The target is a PAS fold from Legionellaceae.

Target sequence: MKFNSEEEEKLATFMFQLLDKLLSPNLVCNEIGVILFANKSYKELGTDKPEDKPFWNVYPLQSTVPDYFKQAVEQRVETRSEIAVAERTFIVRVIPVSNILVNESIYMIHFEDITSHHKLILISN

Starting binder sequence: RRLSRADFREALRLLKRAARIIERQQRRARDDDDDDDDRRRRQAIEIRTVITLIARLFQILFANR

The predicted pose of the binder on its target:
Amino acid sequence: MKFNSEEEEKLATFMFQLLDKLLSPNLVCNEIGVILFANKSYKELGTDKPEDKPFWNVYPLQSTVPDYFKQAVEQRVETRSEIAVAERTFIVRVIPVSNILVNESIYMIHFEDITSHHKLILISN
Amino acid sequence: RRLSRADFREALRLLKRAARIIERQQRRARDDDDDDDDRRRRQAIEIRTVITLIARLFQILFANR
Repeated sequence: MKFNSEEEEKLATFMFQLLDKLLSPNLVCNEIGVILFANKSYKELGTDKPEDKPFWNVYPLQSTVPDYFKQAVEQRVETRSEIAVAERTFIVRVIPVSNILVNESIYMIHFEDITSHHKLILISN
Repeated sequence: RRLSRADFREALRLLKRAARIIERQQRRARDDDDDDDDRRRRQAIEIRTVITLIARLFQILFANR
């Protein structure tokens, strides 16, 4: 049995709504880093309208494509990098989520805030 | 391109599972403000699980095209 496009749209909408409820910053971008969707937690770090810009032009600010993203795209692998931005420390994961044979390669980028973990390590040292 | 019945059911299963985890995370954020290391580790594992579930949802919805 096949489902119509309305049902597929509802599933996608619900998925984006769930991303919006996630407490950690997340975004979805294409292979050149242009933001297709950003959840509320990510918008709170940068701007309320981050779409259609490369994510390094929004948050975290950087003059060129980050190496962790470039590596994920070039090698089509999940990458993980620790970055420091102001007083926060994140583990940034870039997760390839689309088949390279589709129209557009899609990547999910997740920012895990580990600032409290870093503070505990510094105190115990 | 339309989803098969199996793909639709799998997408719905993943969506429901992710929703349950996110709802639990939201309750903890409102009710508990301590810095218990074990609780923080469990939250991190749950967030990574949600991200994995959503990544597979993306694959079902978009990568089959």

Every structure and effect on binding described here is a computed prediction, not a measurement.

## Design 1: L61->G

L61, in the binder's second helix, rests against L11, A12 and M15 of a target helix. Replacing it with glycine looks like a large step backward for predicted binding. The variant finds no reliable placement on the target. Glycine removes a hydrophobic side chain and favors helices poorly, and either effect could be responsible.

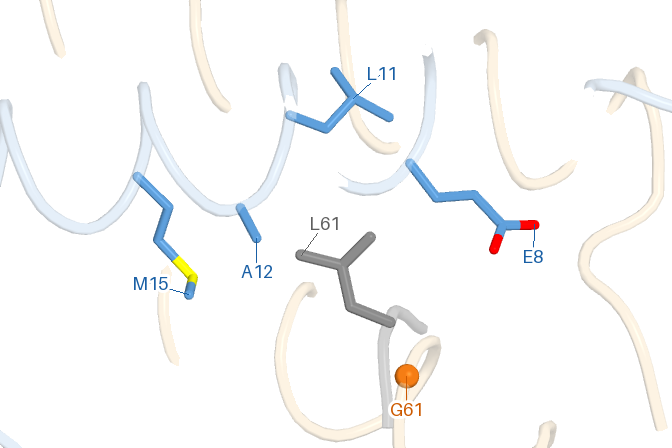
L61->G, laid onto the earlier design's pose near target E8, L11, A12 and M15, with the old side chain gray, the new one orange and target residues blue. Throughout, dashed lines are the polar contacts of just the one model drawn; the description keeps to bonds found in a majority of the models.

## Design 2: L15->V

The starting binder remains the running best. Its L15, in the first helix, lies against target F14, M15 and L18. In the L15->V variant, the modelled interaction is weakened. Valine keeps only F14, probably because it is too short to span this hydrophobic patch.

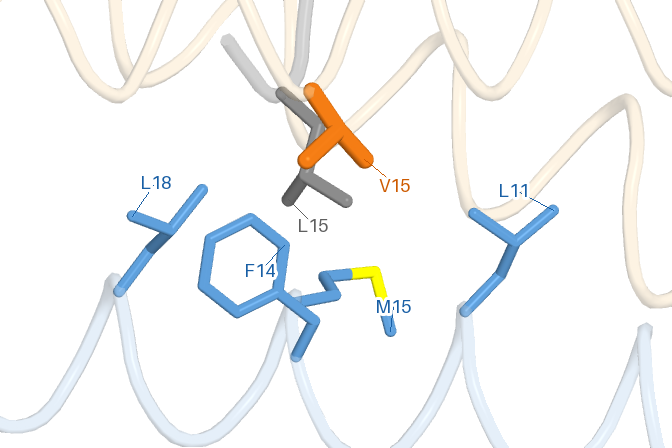
L15->V beside target L11, F14, M15 and L18.

## Design 3: A19->L and I54->E

Binder A19, in the first helix, touches target L18, while I54, in the second, meets target M15, L19 and M108. Changing both severely compromises predicted affinity, and the pair is dropped. No dependable pose emerges. Burying a charge among nonpolar side chains is a likely cause, although the larger leucine may also crowd the interface.

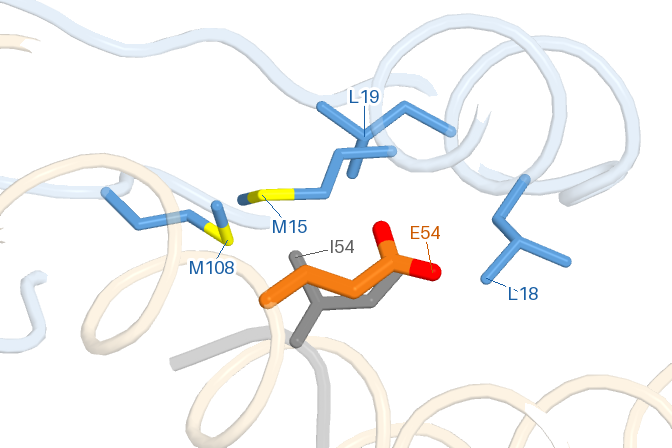
I54->E amid target M15, L18, L19 and M108.

## Design 4: A55->V

A55, in the binder's second helix, touches target V97. Applied to this binder, A55->V is predicted to be beneficial, and it gives the new running best. Valine keeps V97 and also reaches I95 and M108 on the target's strands, while binder I54 lets go of M108. The added methyl groups seem to fill hydrophobic space that alanine leaves open.

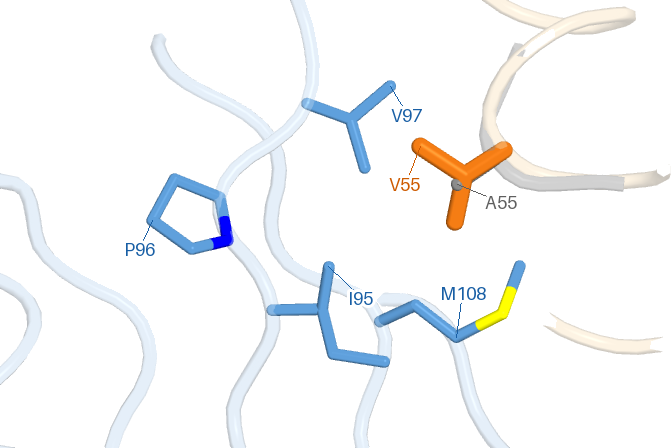
A55->V facing target I95, P96, V97 and M108.

## Design 5: L3->T

L3, in the binder's opening loop, leans on target E8 and hydrogen-bonds to it through the backbone. What L3->T does to predicted binding is weaken it greatly, so leucine stays. The complex can no longer be placed with confidence. Threonine has the same backbone groups, which suggests that leucine's side chain helps to position the loop.

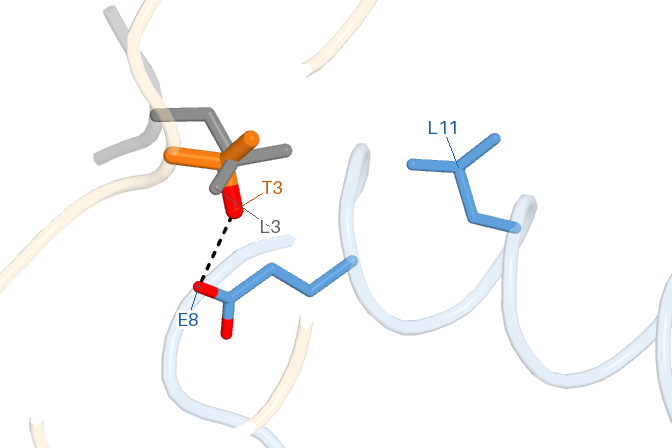
L3->T near target E8 and L11.

## Design 6: L3->R

The same binder leucine, lying against target E8, now becomes arginine. Computationally, this looks like a major setback, and it is discarded. Again the pose is uncertain, even though arginine could in principle pair with glutamate. Taken with threonine, this suggests that the position needs nonpolar bulk more than a complementary charge.

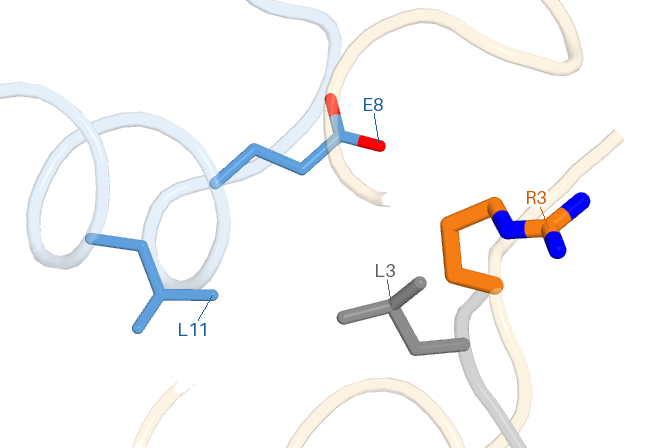
L3->R near target E8 and L11.

## Design 7: F8->E and F62->N

Binder F8, in the first helix, contacts target F3, E7 and L11, and F62, in the second, contacts target I100. With both changes, the predicted interaction is much weaker, and neither is kept.

The glutamate makes no lasting contact, while the asparagine still touches I100. Binder L3 also loses its hydrogen bond, and binder R5 and A19 part from target F3 and L18, respectively. Losing hydrophobic cover and placing an acid near target E7 could both hurt, but the two changes cannot be judged separately.

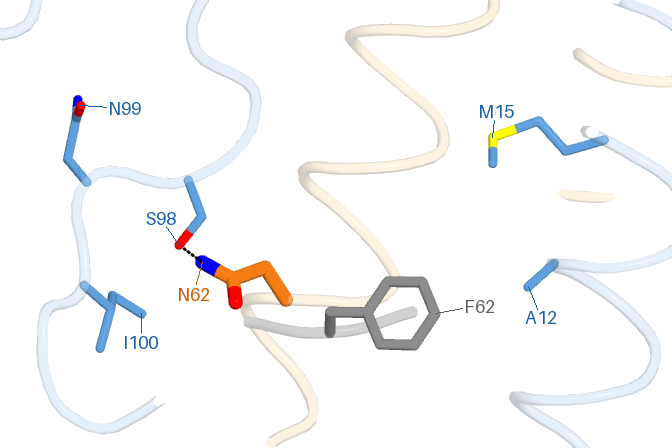
F62->N with target A12, M15, S98, N99 and I100.

## Design 8: Q59->R

In the running best, Q59 of the second helix only grazes target S98. The Q59->R change boosts predicted affinity and is carried forward alongside V55. Arginine hydrogen-bonds to the backbone of target P96, and binder F58 gains contact with target I106. The longer side chain probably helps by reaching a backbone carbonyl at the edge of the hydrophobic surface.

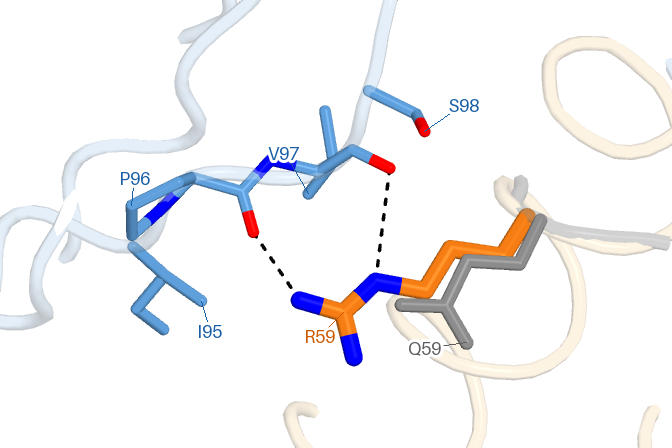
Q59->R alongside target I95, P96, V97 and S98.

## Design 9: A18->L and I54->A

Binder A18, in the first helix, brushes target L18, and I54 now sits against target M15 and L19. Together, A18->L and I54->A are predicted to be detrimental, so the running best stands.

The new leucine packs against target L18, but the alanine touches M108 in place of M15 and L19. Neighboring contacts shift too: binder I47 exchanges target L22 and S24 for E112, and binder R48 loses its salt bridge to E112. Shrinking I54 may let the helix settle less favorably, though the leucine could share the blame.

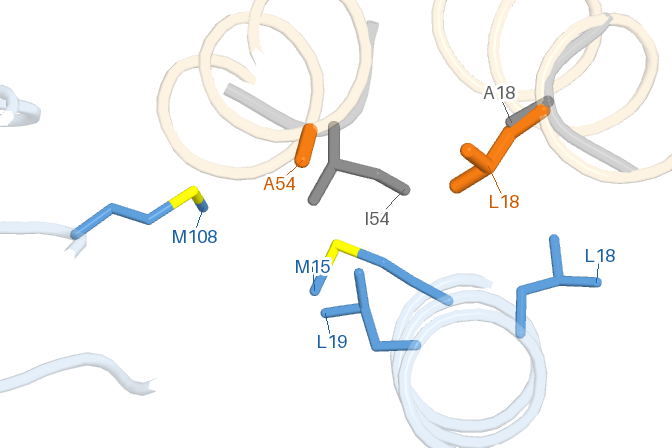
I54->A and A18->L with target M15, L18, L19 and M108.

## Design 10: A18->E

Here binder A18, with its light touch on target L18, is changed alone. Glutamate sharply weakens modelled binding and is not retained. The model offers no trustworthy arrangement of the complex. A charge beside the target's leucine may be costly, or the position may simply have little room, which would also fit the previous design.

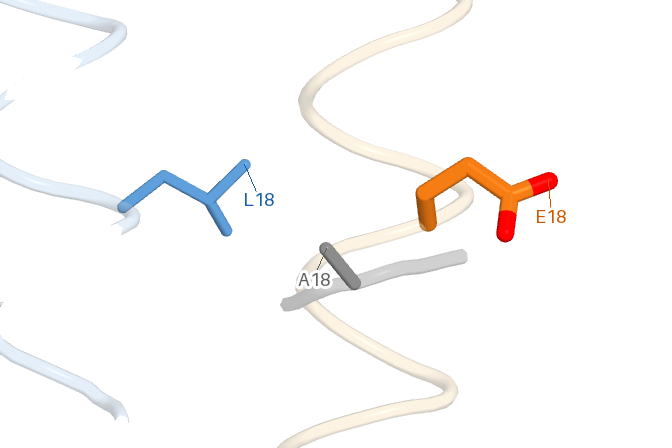
A18->E next to target L18.

## Design 11: R2->Y and F58->D

Binder R2, in the opening loop, skims target N4 and E8. F58, in the second helix, nestles among target M15, F16, V28, V97, I100 and I106. The double change looks like a large step backward in the prediction and is set aside.

Tyrosine skims the same residues as arginine did. Aspartate keeps only V97 and adds a hydrogen bond to the backbone of target S98. Emptying the hydrophobic pocket is the likelier cause, although neither change is tested alone.

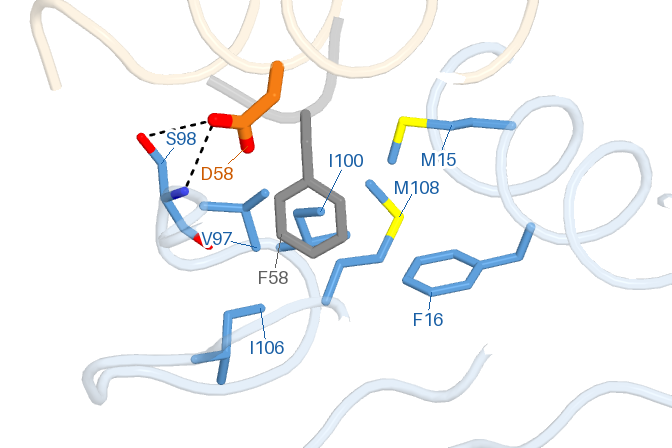
F58->D among target M15, F16, V97, S98, I100, I106 and M108.

## Design 12: N64->S

N64, at the end of the binder's second helix, has no persistent partner on the target. In the N64->S variant, the computed interaction is preserved, and the running best keeps asparagine. Serine finds no partner either, so swapping these small polar residues seems to matter little.

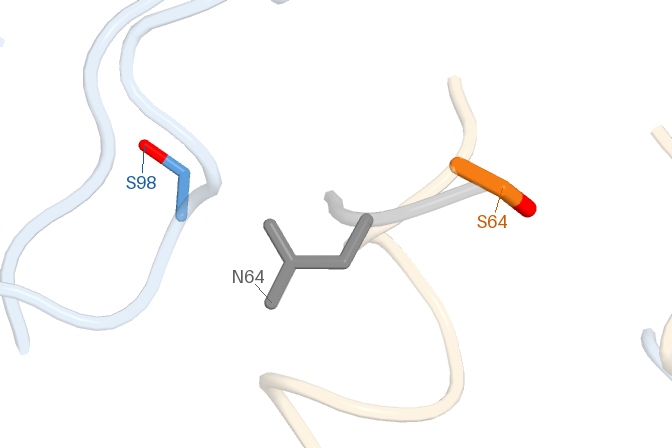
N64->S near target S98.

## Design 13: R42->Q

R42, early in the binder's second helix, makes no regular contact with the target. The R42->Q change spares predicted affinity but offers no gain, and it is not adopted. Glutamine also stays clear, suggesting that this charge contributes little to recognition.

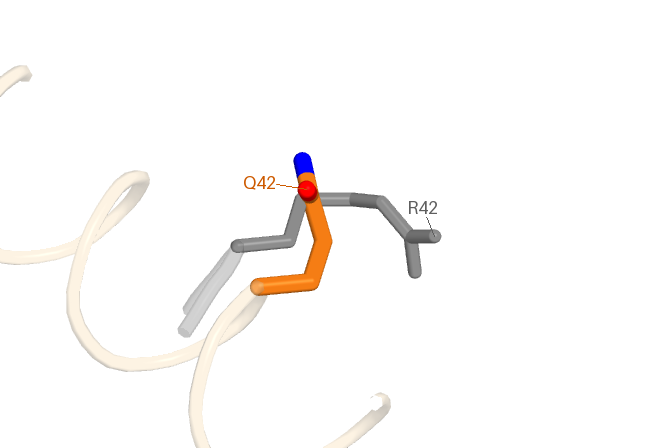
R42->Q, with no target residue close enough to draw.

## Design 14: R2->P

Binder R2 still makes only glancing contact with target N4 and E8. Proline here is predicted to be neutral for binding, leaving the running best unchanged. It makes the same faint contacts, and the loop presumably tolerates a rigid residue more easily than a helix would.

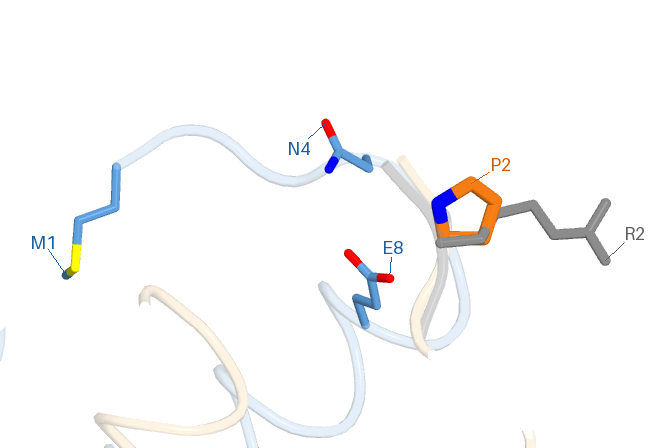
R2->P near target M1, N4 and E8.

## Design 15: R1->H and F62->L

Binder R1, at the tip of the opening loop, just reaches target E8, while F62 rests on target I100. What R1->H and F62->L do to predicted binding is strengthen it, and both enter the running best.

Histidine only brushes target N4 and E8, but leucine settles among target F3, V97, S98 and I106. The start of the target chain also engages: binder F58 meets M1, L61 meets F3, and N64 forms a backbone hydrogen bond with N4. Binder F8 loses target E7. Leucine's more compact shape may allow this closer fit, but a contribution from histidine cannot be excluded.

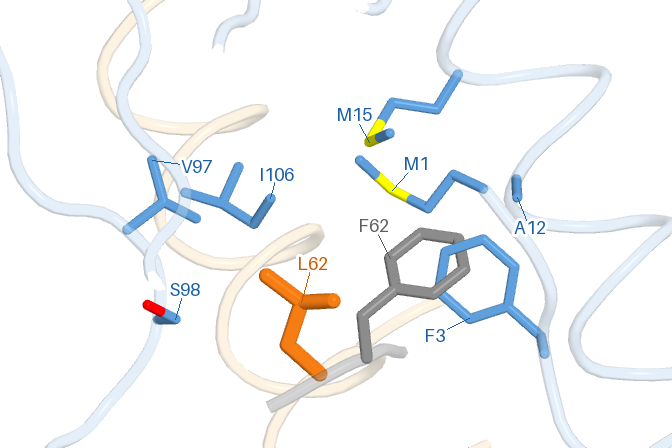
F62->L with target M1, F3, A12, M15, V97, S98 and I106.

## Design 16: A29->R

A29, in the binder's first helix, has no steady contact with the target. Honestly, A29->R looks like a wash in the model, and alanine stays. Arginine does reach target L23, but this peripheral contact apparently adds too little to matter.

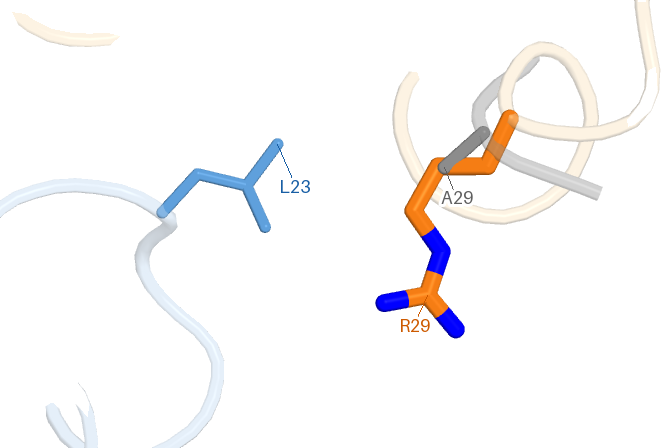
A29->R beside target L23.

## Design 17: T49->Q

T49, in the binder's second helix, does not engage the target. In the T49->Q variant, predicted binding holds level, and the change is not taken up. Glutamine makes no lasting contact either. The distant salt bridge between binder R65 and target E104 disappears, which suggests that it is dispensable.

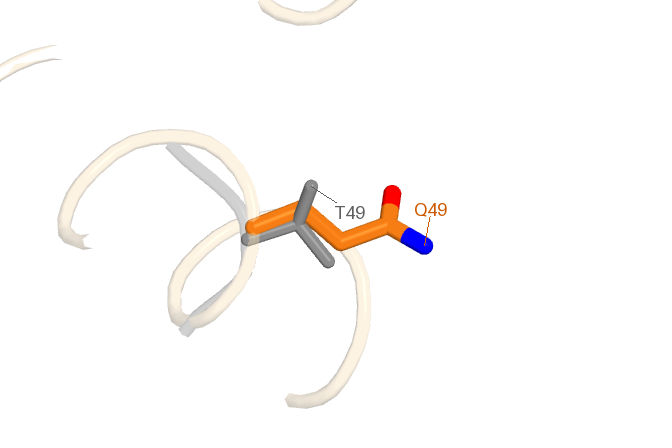
T49->Q, with no target residue near enough to show.

## Design 18: R2->P in a new setting

In the current running best, binder R2 forms a salt bridge with target E7. Changing it to proline spares predicted affinity, and the running best is again unaltered. Proline gives up the bridge and only grazes target S5 and E8. The ion pair is probably worth little because water competes for exposed charges.

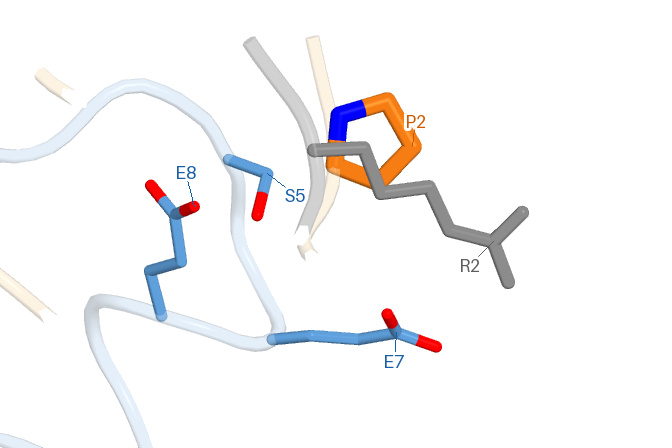
R2->P near target S5, E7 and E8.

## Design 19: F58->Y

Binder F58 is now enclosed by target M1, M15, F16, V28, V97, I106 and M108. Tyrosine here is predicted to be highly detrimental, so phenylalanine stays. The new ring keeps much of the packing and gains target F3, but loses F16 and M108. Its hydroxyl probably displaces the ring in a snug, nonpolar pocket, consistent with the poor result for the design carrying aspartate here.

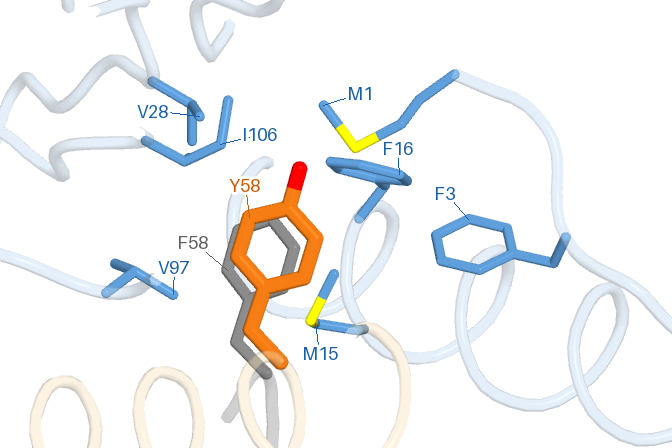
F58->Y among target M1, F3, M15, F16, V28, V97 and I106.

## The final design

The best design overall is design 15, carrying R1->H, A55->V, Q59->R and F62->L. It is predicted to bind far better than the starting binder, with a confidently modelled interface.

Final binder sequence: HRLSRADFREALRLLKRAARIIERQQRRARDDDDDDDDRRRRQAIEIRTVITLIVRLFRILLANR

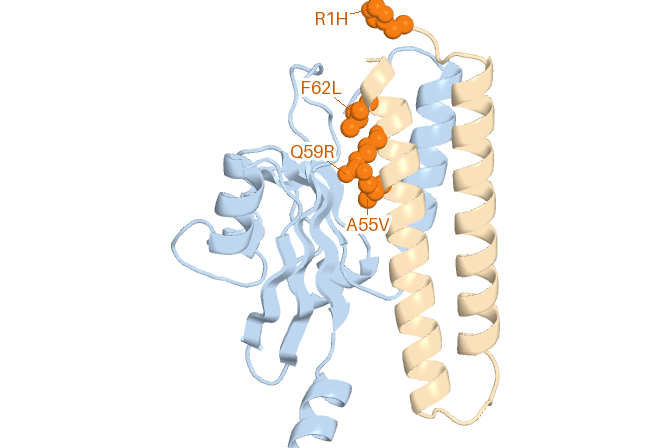
The whole final complex, with the target pale blue, the binder pale orange and the side chains that differ from the start as orange spheres.

## What this target wants

The predictions favor a broad, closely fitted hydrophobic face. Binder F58 anchors it between the target's helix and strands, with L15, I54 and L61 covering the helix from target L11 to L19. Valine at binder position 55 suits target I95 and M108, and leucine at 62, introduced together with H1, fits between target F3 and I106. Binder I22, I47, V50 and I51 extend the face around target L18 and L22, though their roles are untested.

At the edges, the predictions favor leucine at binder position 3, alanine at 18 and arginine at 59, which reaches the backbone of target P96. Keeping F8 also seems prudent. Binder positions 2, 29, 42, 49 and 64 tolerate the single changes tried, and the peripheral salt bridges from R2 and R65 appear to add little.

The predictions disfavor shortening the leucines at 15 and 61, placing acids on or beside the hydrophobic face, and adding even a hydroxyl to the ring at 58.